The target is D,D-heptose 1,7-bisphosphate phosphatase from Actinomycetes: MPHDERPAAILFDRDGTLVKDVPYNRRPELVEPVAGAREVLDRLRRAGVRVGVVTNQSGVARGLIGAEELAAVNARVEELLGPFDAWAVCPHDDADGCGCRKPAPGLVLRAAEELGADPRDCVVIGDIGRDVEAARAAGARGILVPTEVTLPEEVAAAPEVAPDLAAAVALALGSAVPVPARGAAS

The starting design is a 64-residue minibinder: MKKKIKKIVKEFEKKYKKYLKKYHVITWDELEKFMRKWAKKRITDKEFEEAYKEFKRSMRRYFE

Here is the predicted structure of the unmutated complex.
């Protein structure tokens, strides 16, 4: 696999990766970006890398979040961190047997199709094992950014792990982002 | 102690589902305050910290 080529797109989990997790959030005023998320996304946009969101929202199937409420929360995310080039949202519960709820690949495949990208040229970034497993199932690259709720076995099993979102993006780009001459010894 | 922690986690899950029906949305911080009130006369602080951490990990996967 070429190590220096930029991905066609980076696909992010919403909760725990782009914004702080709020269980079954239906209130846009509770949306809070993860530190550094805006800066990283703006850098990707300037570099011409497309960005998308892939998110499980089982609260819809469970009757805890209405469709309009989910749209309002996602619109707030878009306001704070957008524009995103693709949104793939799974509204299902485990019992629905769908193909999109992560760790199944459907959200990654859908987002890649919307972007006109081969999934093999996409990177998925998230905070739990389902995110990297959905990437693997779709043929995409997965990078785990652990949070307090990430399990040790998920870290051990992840193909790539980064300590924060900025590091994950740098890893995804293969450190291809130019680093200005700083004058520091190397 | 592991067996006791699993039992406490199951009680947190039951209480959370009941409160979610009542309040609809609650932040992790608000939920923690609520669970501490319930736990105050029932379990030690160390048991609470361990069980609540495990509860959050479990529910993170359940809620998605």
């Amino acid at each position: 696999m070429p190590h220096d080529e930029r991905p066609a797109a980076i696909l992010f989990d919403r909760d725990g990766t782009l914004v702080k997790d709020v269980p079954y959030n239906r209130r846009p005023e509770l949306v809070e970006p993860v530190a550094g998320a805006r800066e990283v996304l703006d850098r990707l946009r300037r570099a011409g890398v497309r960005v998308g969101v892939v998110t499980n929202q089982s609260g819809v199937a469970r009757g805890l979040i209405g469709a309009e409420e989910l749209a309002a929360v996602n619109a707030r995310v878009e306001e704070l961190l957008g524009p995103f080039d693709a949104w793939a949202v799974c509204p299902h519960d485990d019992a629905d047997g769908c193909g999109c709820r992560k760790p199944a690949p459907g959200l990654v495949l859908r987002a890649a199709e919307e972007l006109g990208a081969d999934p093999r040229d996409c990177v998925v970034i998230g905070d739990i094992g389902r995110d990297v497993e959905a990437a693997r199932a779709a043929g995409a690259r997965g990078i785990l950014v652990p949070t307090e709720v990430t399990l040790p076995e998920e870290v051990a099993a992840a193909p790539e792990v980064a300590p924060d979102l900025a590091a994950a993006v740098a890893l995804a780009l293969g450190s291809a982002v130019p680093v200005p001459a700083r004058g520091a010894a190397s | 102690m592991k067996k006791k922690i699993k039992k406490i986690v199951k009680e947190f899950e039951k209480k959370y589902k009941k409160y979610l029906k009542k309040y609809h949305v609650i932040t992790w911080d608000e939920l923690e305050k609520f669970m501490r009130k319930w736990a105050k006369k029932r379990i030690t602080d160390k048991e609470f910290e361990e069980a609540y951490k495990e509860f959050k990990r479990s529910m993170r996967r359940y809620f998605e």

The site is mostly loops. The target's Asp13, Asp15, Asp21 and Asp127 form an acidic pocket, with Arg62, Arg101 and Arg130 nearby. The binder's third helix reaches this pocket and target residues Glu148 to Glu154, while its first two helices and their connecting loop meet the stretch from Asp21 to Leu30. All structures and effects on binding here are computed predictions, not measurements.

## Positions 60 and 63

What does R60K+F63Y do to the starting design?

It is predicted to improve binding, and this mutant becomes the working design. In the third helix, Lys60 keeps arginine's salt bridge to target Asp127 and trades the one to Asp13 for one to Asp21. Tyr63 still rests on target Pro23 and Tyr24 and adds a hydrogen bond to Asp21, while binder Trp28 loses its own. Both new side chains plausibly suit that carboxylate, though neither can be credited alone.

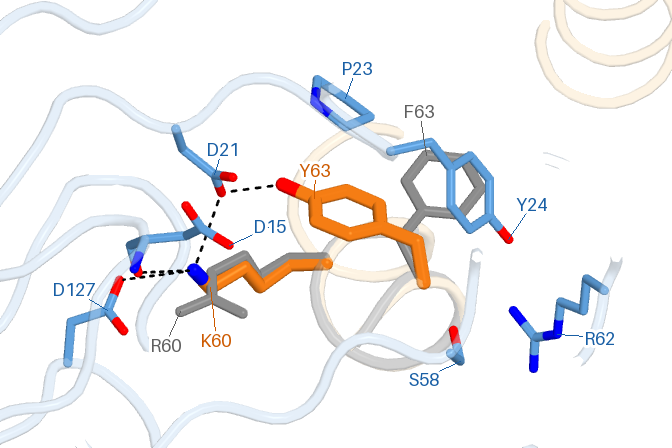
R60K+F63Y is shown with old side chains in gray, new ones in orange, and target residues including Asp21, Tyr24 and Asp127 in blue. These views use one predicted model apiece and draw its polar contacts as dashes; a bond that most other predictions lack is treated as absent in the text.

## Positions 24 and 25

How does the connecting loop take H24D+V25H?

Computed binding goes down sharply. Binder His24 lay against target Arg26, and Val25 against Arg26, Arg27 and Leu30. Asp24 makes only a backbone hydrogen bond to Arg26, while His25 touches and hydrogen-bonds to Arg27 alone. The new polar contacts seem a poor exchange for broader packing.

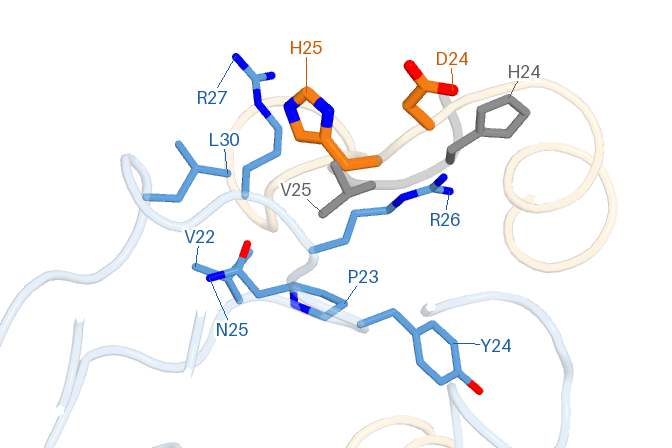
H24D+V25H appears beside target Arg26, Arg27 and Leu30.

## Positions 62 and 64

What happens with Y62E+E64S at the binder's C-terminal end?

The mutant ranks higher and becomes the working design. Glu62 keeps tyrosine's contacts with target Arg62 and adds a salt bridge to it. Binder Glu64 sat close to all four pocket aspartates; Ser64 removes that acidic side chain, and its backbone bonds to target Arg130 as well as Arg101. Together, the edits probably match the target's charges better.

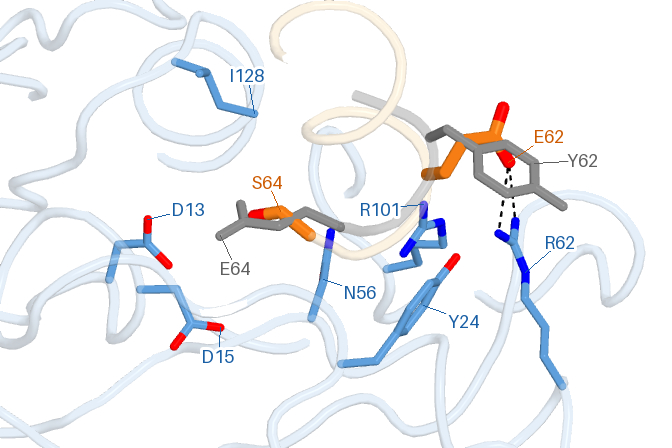
Y62E+E64S is drawn with target Asp13, Asp15, Arg62 and Arg101.

## Positions 57 and 61

What comes of replacing two third-helix arginines with R57F+R61A?

This is predicted to impair binding severely. Phe57 still contacts target Val149 and Leu151 but cannot hydrogen-bond to the backbone of Glu148 and Thr150. Ala61 retains only its backbone bonds, giving up a salt bridge to target Glu154, a hydrogen bond to Val149 and packing against Ile128, Arg130 and Leu151. Either edit could contribute.

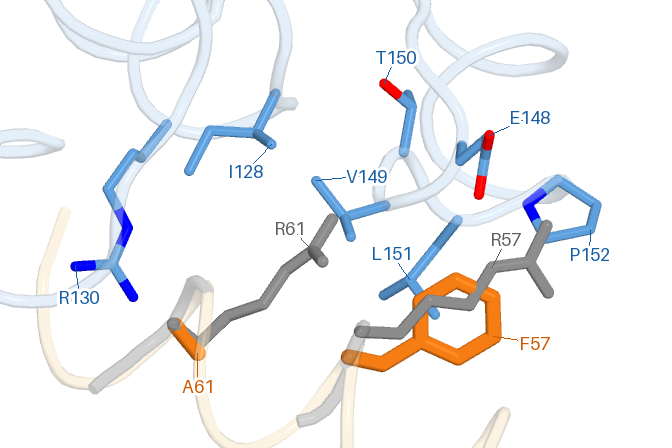
R57F+R61A is shown near target Ile128, Arg130, Val149 and Leu151.

## Positions 29 and 61

How does the more hydrophobic D29V+R61I fare?

It ranks lower than the working design. In the second helix, Val29 loses aspartate's salt bridge to target Lys20. Ile61 leans on target Arg130 but no longer reaches Ile128, Val149, Leu151 or Glu154. Binder Arg57 takes over the Glu154 salt bridge, which may cushion the loss.

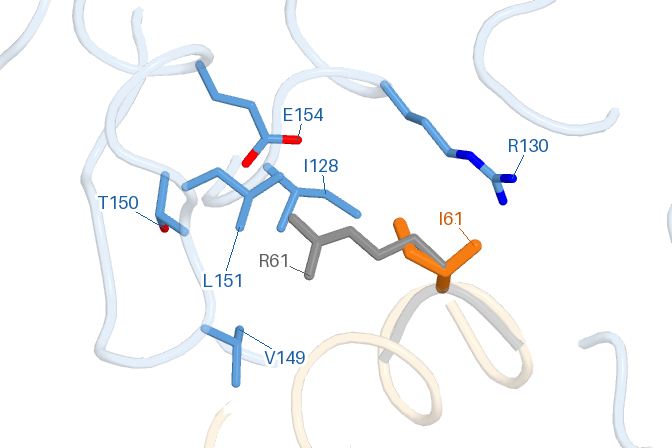
R61I appears with target Ile128, Arg130, Leu151 and Glu154.

## Positions 26 and 60

What if I26L+K60R returns arginine to the pocket?

Computed binding goes down. Loop residue 26 only grazes target Val22 and Pro23 in either form. Arg60 keeps lysine's salt bridges and adds one to target Asp13, while binder Asp29 loses its bridge to Lys20. These contacts do not clearly explain the decline.

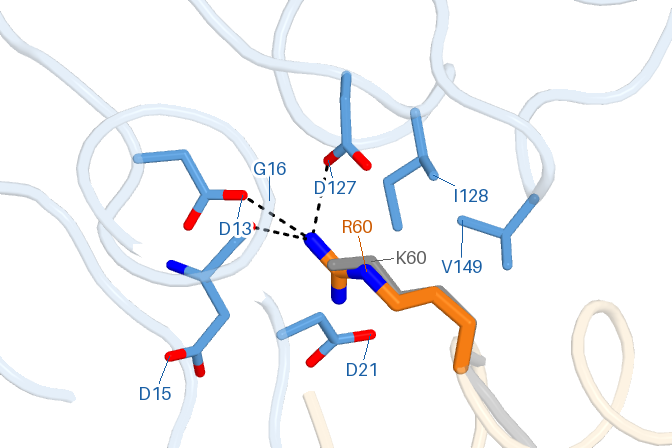
K60R is drawn among target Asp13, Asp15, Asp21 and Asp127.

## Positions 24 and 60

And with a different partner edit, in H24G+K60R?

This pair is predicted to destabilize the complex. Gly24 gives up histidine's packing against target Arg26 and may loosen the binder's loop. Arg60 again bridges three target aspartates, so an extra salt bridge is no guarantee of a better design.

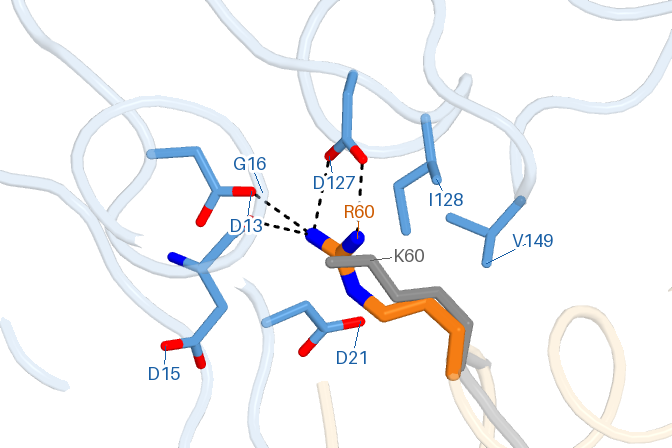
K60R is shown with target Asp13, Asp21, Asp127 and Ile128.

## Positions 27 and 61

Where does T27V+R61L rank?

It ranks far lower. In the working design, loop residue Thr27 touches target Leu30, and Arg61 spans Ile128, Arg130, Val149, Leu151 and Glu154. The mutant cannot be placed reliably on the target, so its contacts are unknown. Losing arginine's reach and charge would fit the earlier edits at 61, but T27V may also matter.

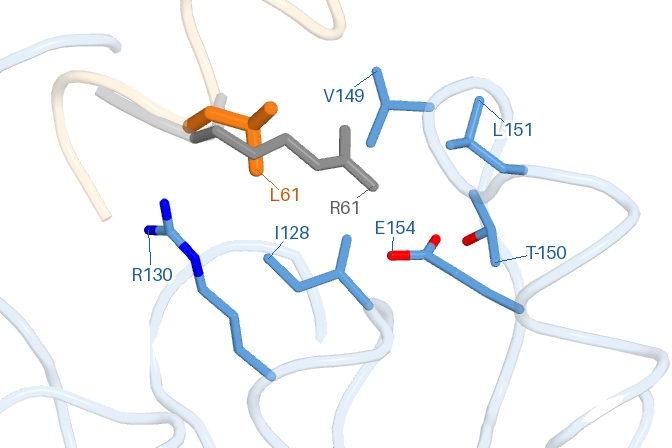
R61L appears near target Arg130, Val149, Leu151 and Glu154.

## Positions 26 and 28

What does I26N+W28Y do where the loop meets the second helix?

It is predicted to impair binding. Tyr28 covers target Asp21 and Pro23 as tryptophan did, and Asn26, like isoleucine, only brushes the target. However, binder Val25 loses its hold on target Arg26, Arg27 and Leu30, suggesting that the edits shift the neighboring loop.

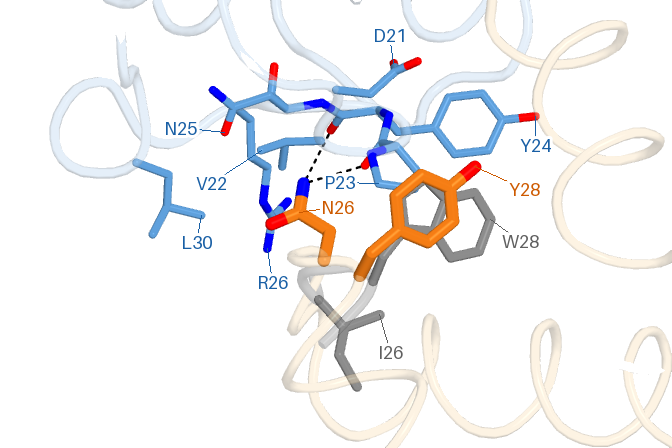
I26N+W28Y is drawn beside target Asp21, Pro23, Arg26 and Leu30.

## Positions 57 and 62

How do the shorter side chains of R57H+E62D perform?

Computed binding goes down. His57 keeps the packing and the bond to target Glu148's backbone but drops the bond to Thr150. Asp62 loses all of glutamate's contacts with target Arg62, including the salt bridge. The charge at 62 is unchanged, so side-chain length appears to matter for that pairing.

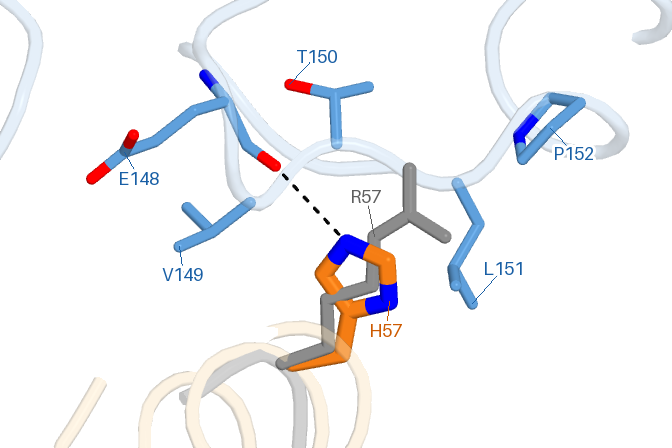
R57H is shown against target Glu148, Val149, Thr150 and Leu151.

## Positions 60 and 63 again

What is the effect of K60R+Y63W?

It is predicted to destabilize the complex greatly. Arg60 bridges to target Asp13 in place of Asp21. Trp63 stays on target Tyr24 but loses Pro23 and tyrosine's hydrogen bond to Asp21. Neither position now engages Asp21, which may explain why this mutant falls further than the other K60R mutants.

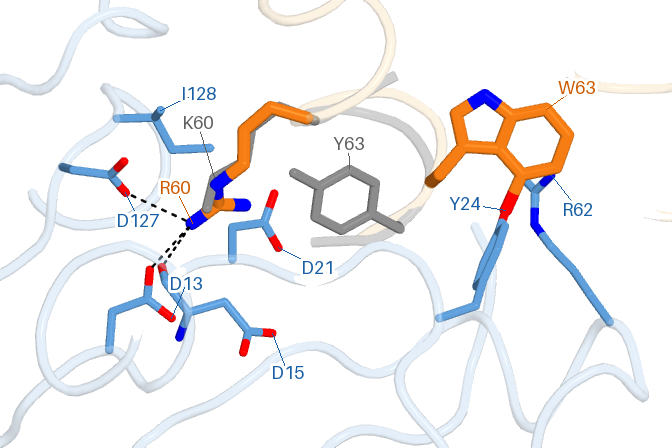
K60R+Y63W appears with target Asp13, Asp21, Tyr24 and Asp127.

## Positions 25 and 28

How does the interface respond to V25K+W28I?

Computed binding goes down steeply. Lys25 finds no stable contact where valine met target Arg26, Arg27 and Leu30, perhaps because the arginines repel it. The smaller Ile28 keeps target Pro23 but loses Asp21, and binder Thr27 also comes away from Leu30.

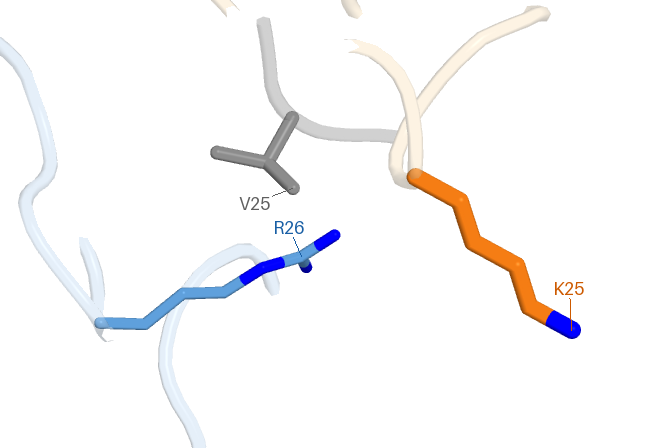
V25K is shown near target Arg26, with the old binder laid onto the new pose.

## Positions 28 and 57

What about the conservative pair W28Y+R57K?

The mutant ranks lower. Tyr28 preserves contact with target Asp21 and Pro23, and Lys57 with Val149 and Leu151. Lysine, however, makes neither of arginine's hydrogen bonds to the target backbone at Glu148 and Thr150. Arginine's broad guanidinium group may matter beyond its charge, though the smaller ring at 28 could share the blame.

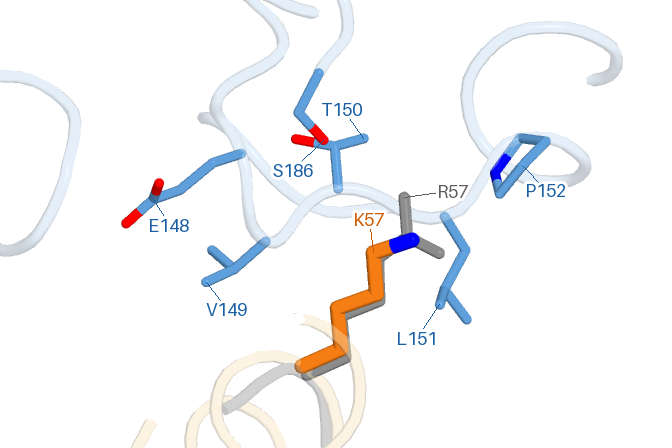
R57K is drawn beside target Glu148, Val149, Thr150 and Leu151.

## Positions 56 and 59

What follows from K56I+M59V in the third helix?

The pair is predicted to impair binding. Ile56 lies against target Glu148 and Val149 but forfeits lysine's salt bridge to Glu148. Val59 meets target Pro23, whereas methionine only skimmed Tyr24. The lost charge pair may outweigh the new packing, and both new residues are beta-branched, which generally suits helices less well.

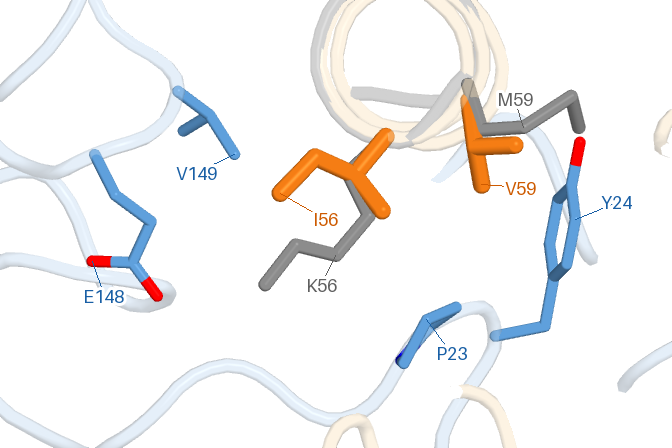
K56I+M59V appears with target Pro23, Tyr24, Glu148 and Val149.

## Positions 17 and 20

What does K17Y+L20Y do in the first helix?

Computed binding goes up, and this becomes the working design. Lys17 had no lasting target contact, whereas Tyr17 rests on target Tyr24 and hydrogen-bonds to it and Arg62. Leu20 touched only Tyr24; Tyr20 also reaches target Arg26 and Leu64 and bonds to the backbone of Tyr24 and Leu64. A ring tipped with a hydroxyl seems suited to this partly polar surface.

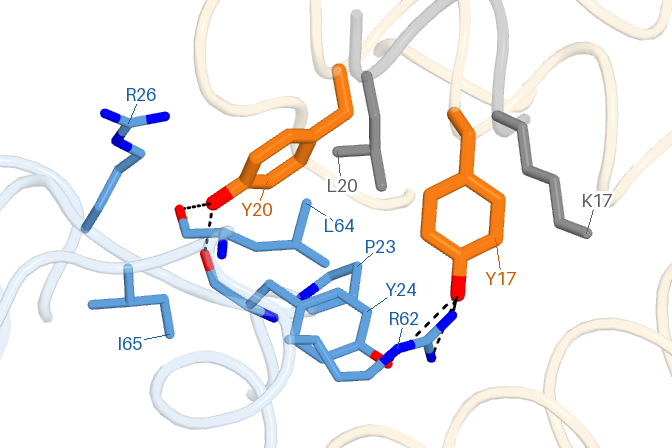
K17Y+L20Y is shown against target Tyr24, Arg26, Arg62 and Leu64.

## Positions 27 and 28

How does T27D+W28Y compare with the new working design?

It ranks lower. Asp27 scarcely reaches target Leu30, where threonine sat, and binder His24 loses a backbone bond to Arg26. Tyr28 again keeps target Asp21 and Pro23. A carboxylate may be a poor neighbor for leucine, but its effect cannot be separated from that of W28Y.

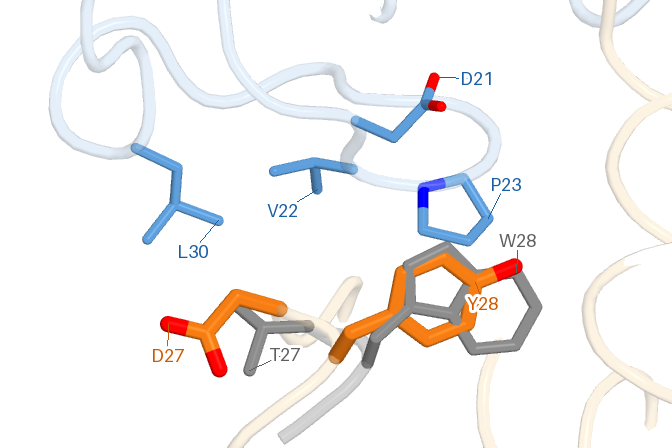
T27D+W28Y is drawn with target Asp21, Val22, Pro23 and Leu30.

## The resulting design

Which design ranks highest overall?

It combines R60K+F63Y, Y62E+E64S and K17Y+L20Y, ranks far higher than the start, and has a confidently predicted interface.

Its sequence is: MKKKIKKIVKEFEKKYYKYYKKYHVITWDELEKFMRKWAKKRITDKEFEEAYKEFKRSMKREYS

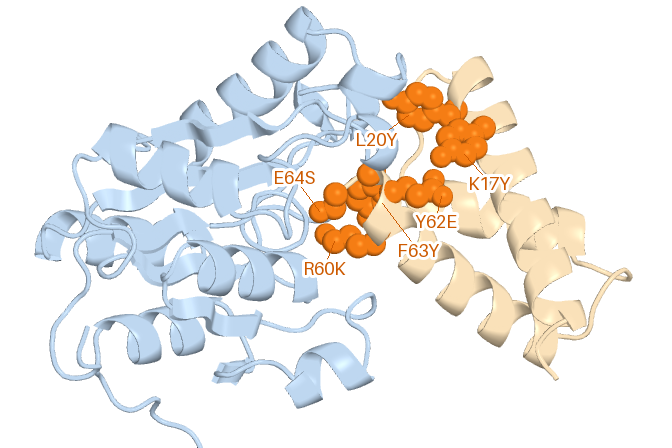
The whole complex shows the target in pale blue and the binder in pale orange, with side chains that differ from the start as orange spheres.

What does this target want from a binder?

Edits came in pairs, so preferences at single positions are inferences. At the acidic pocket, the predictions favor binder Lys60 and Tyr63, both engaging target Asp21, and a small neutral residue at 64. Around it, they favor long charged side chains on the binder: Glu62 for target Arg62, Lys56 for Glu148, and Arg57 and Arg61 for the target backbone at Thr150 and Val149, with Arg61 also reaching Glu154. Along the target's Asp21 to Leu30 stretch, they favor tyrosines at binder positions 17 and 20, with His24, Val25, Thr27 and Trp28 kept for packing.

The predictions argue against an acidic side chain beside the pocket aspartates, arginine at 60, tryptophan at 63, charged replacements in the connecting loop, and shorter substitutes at 28, 57 and 61.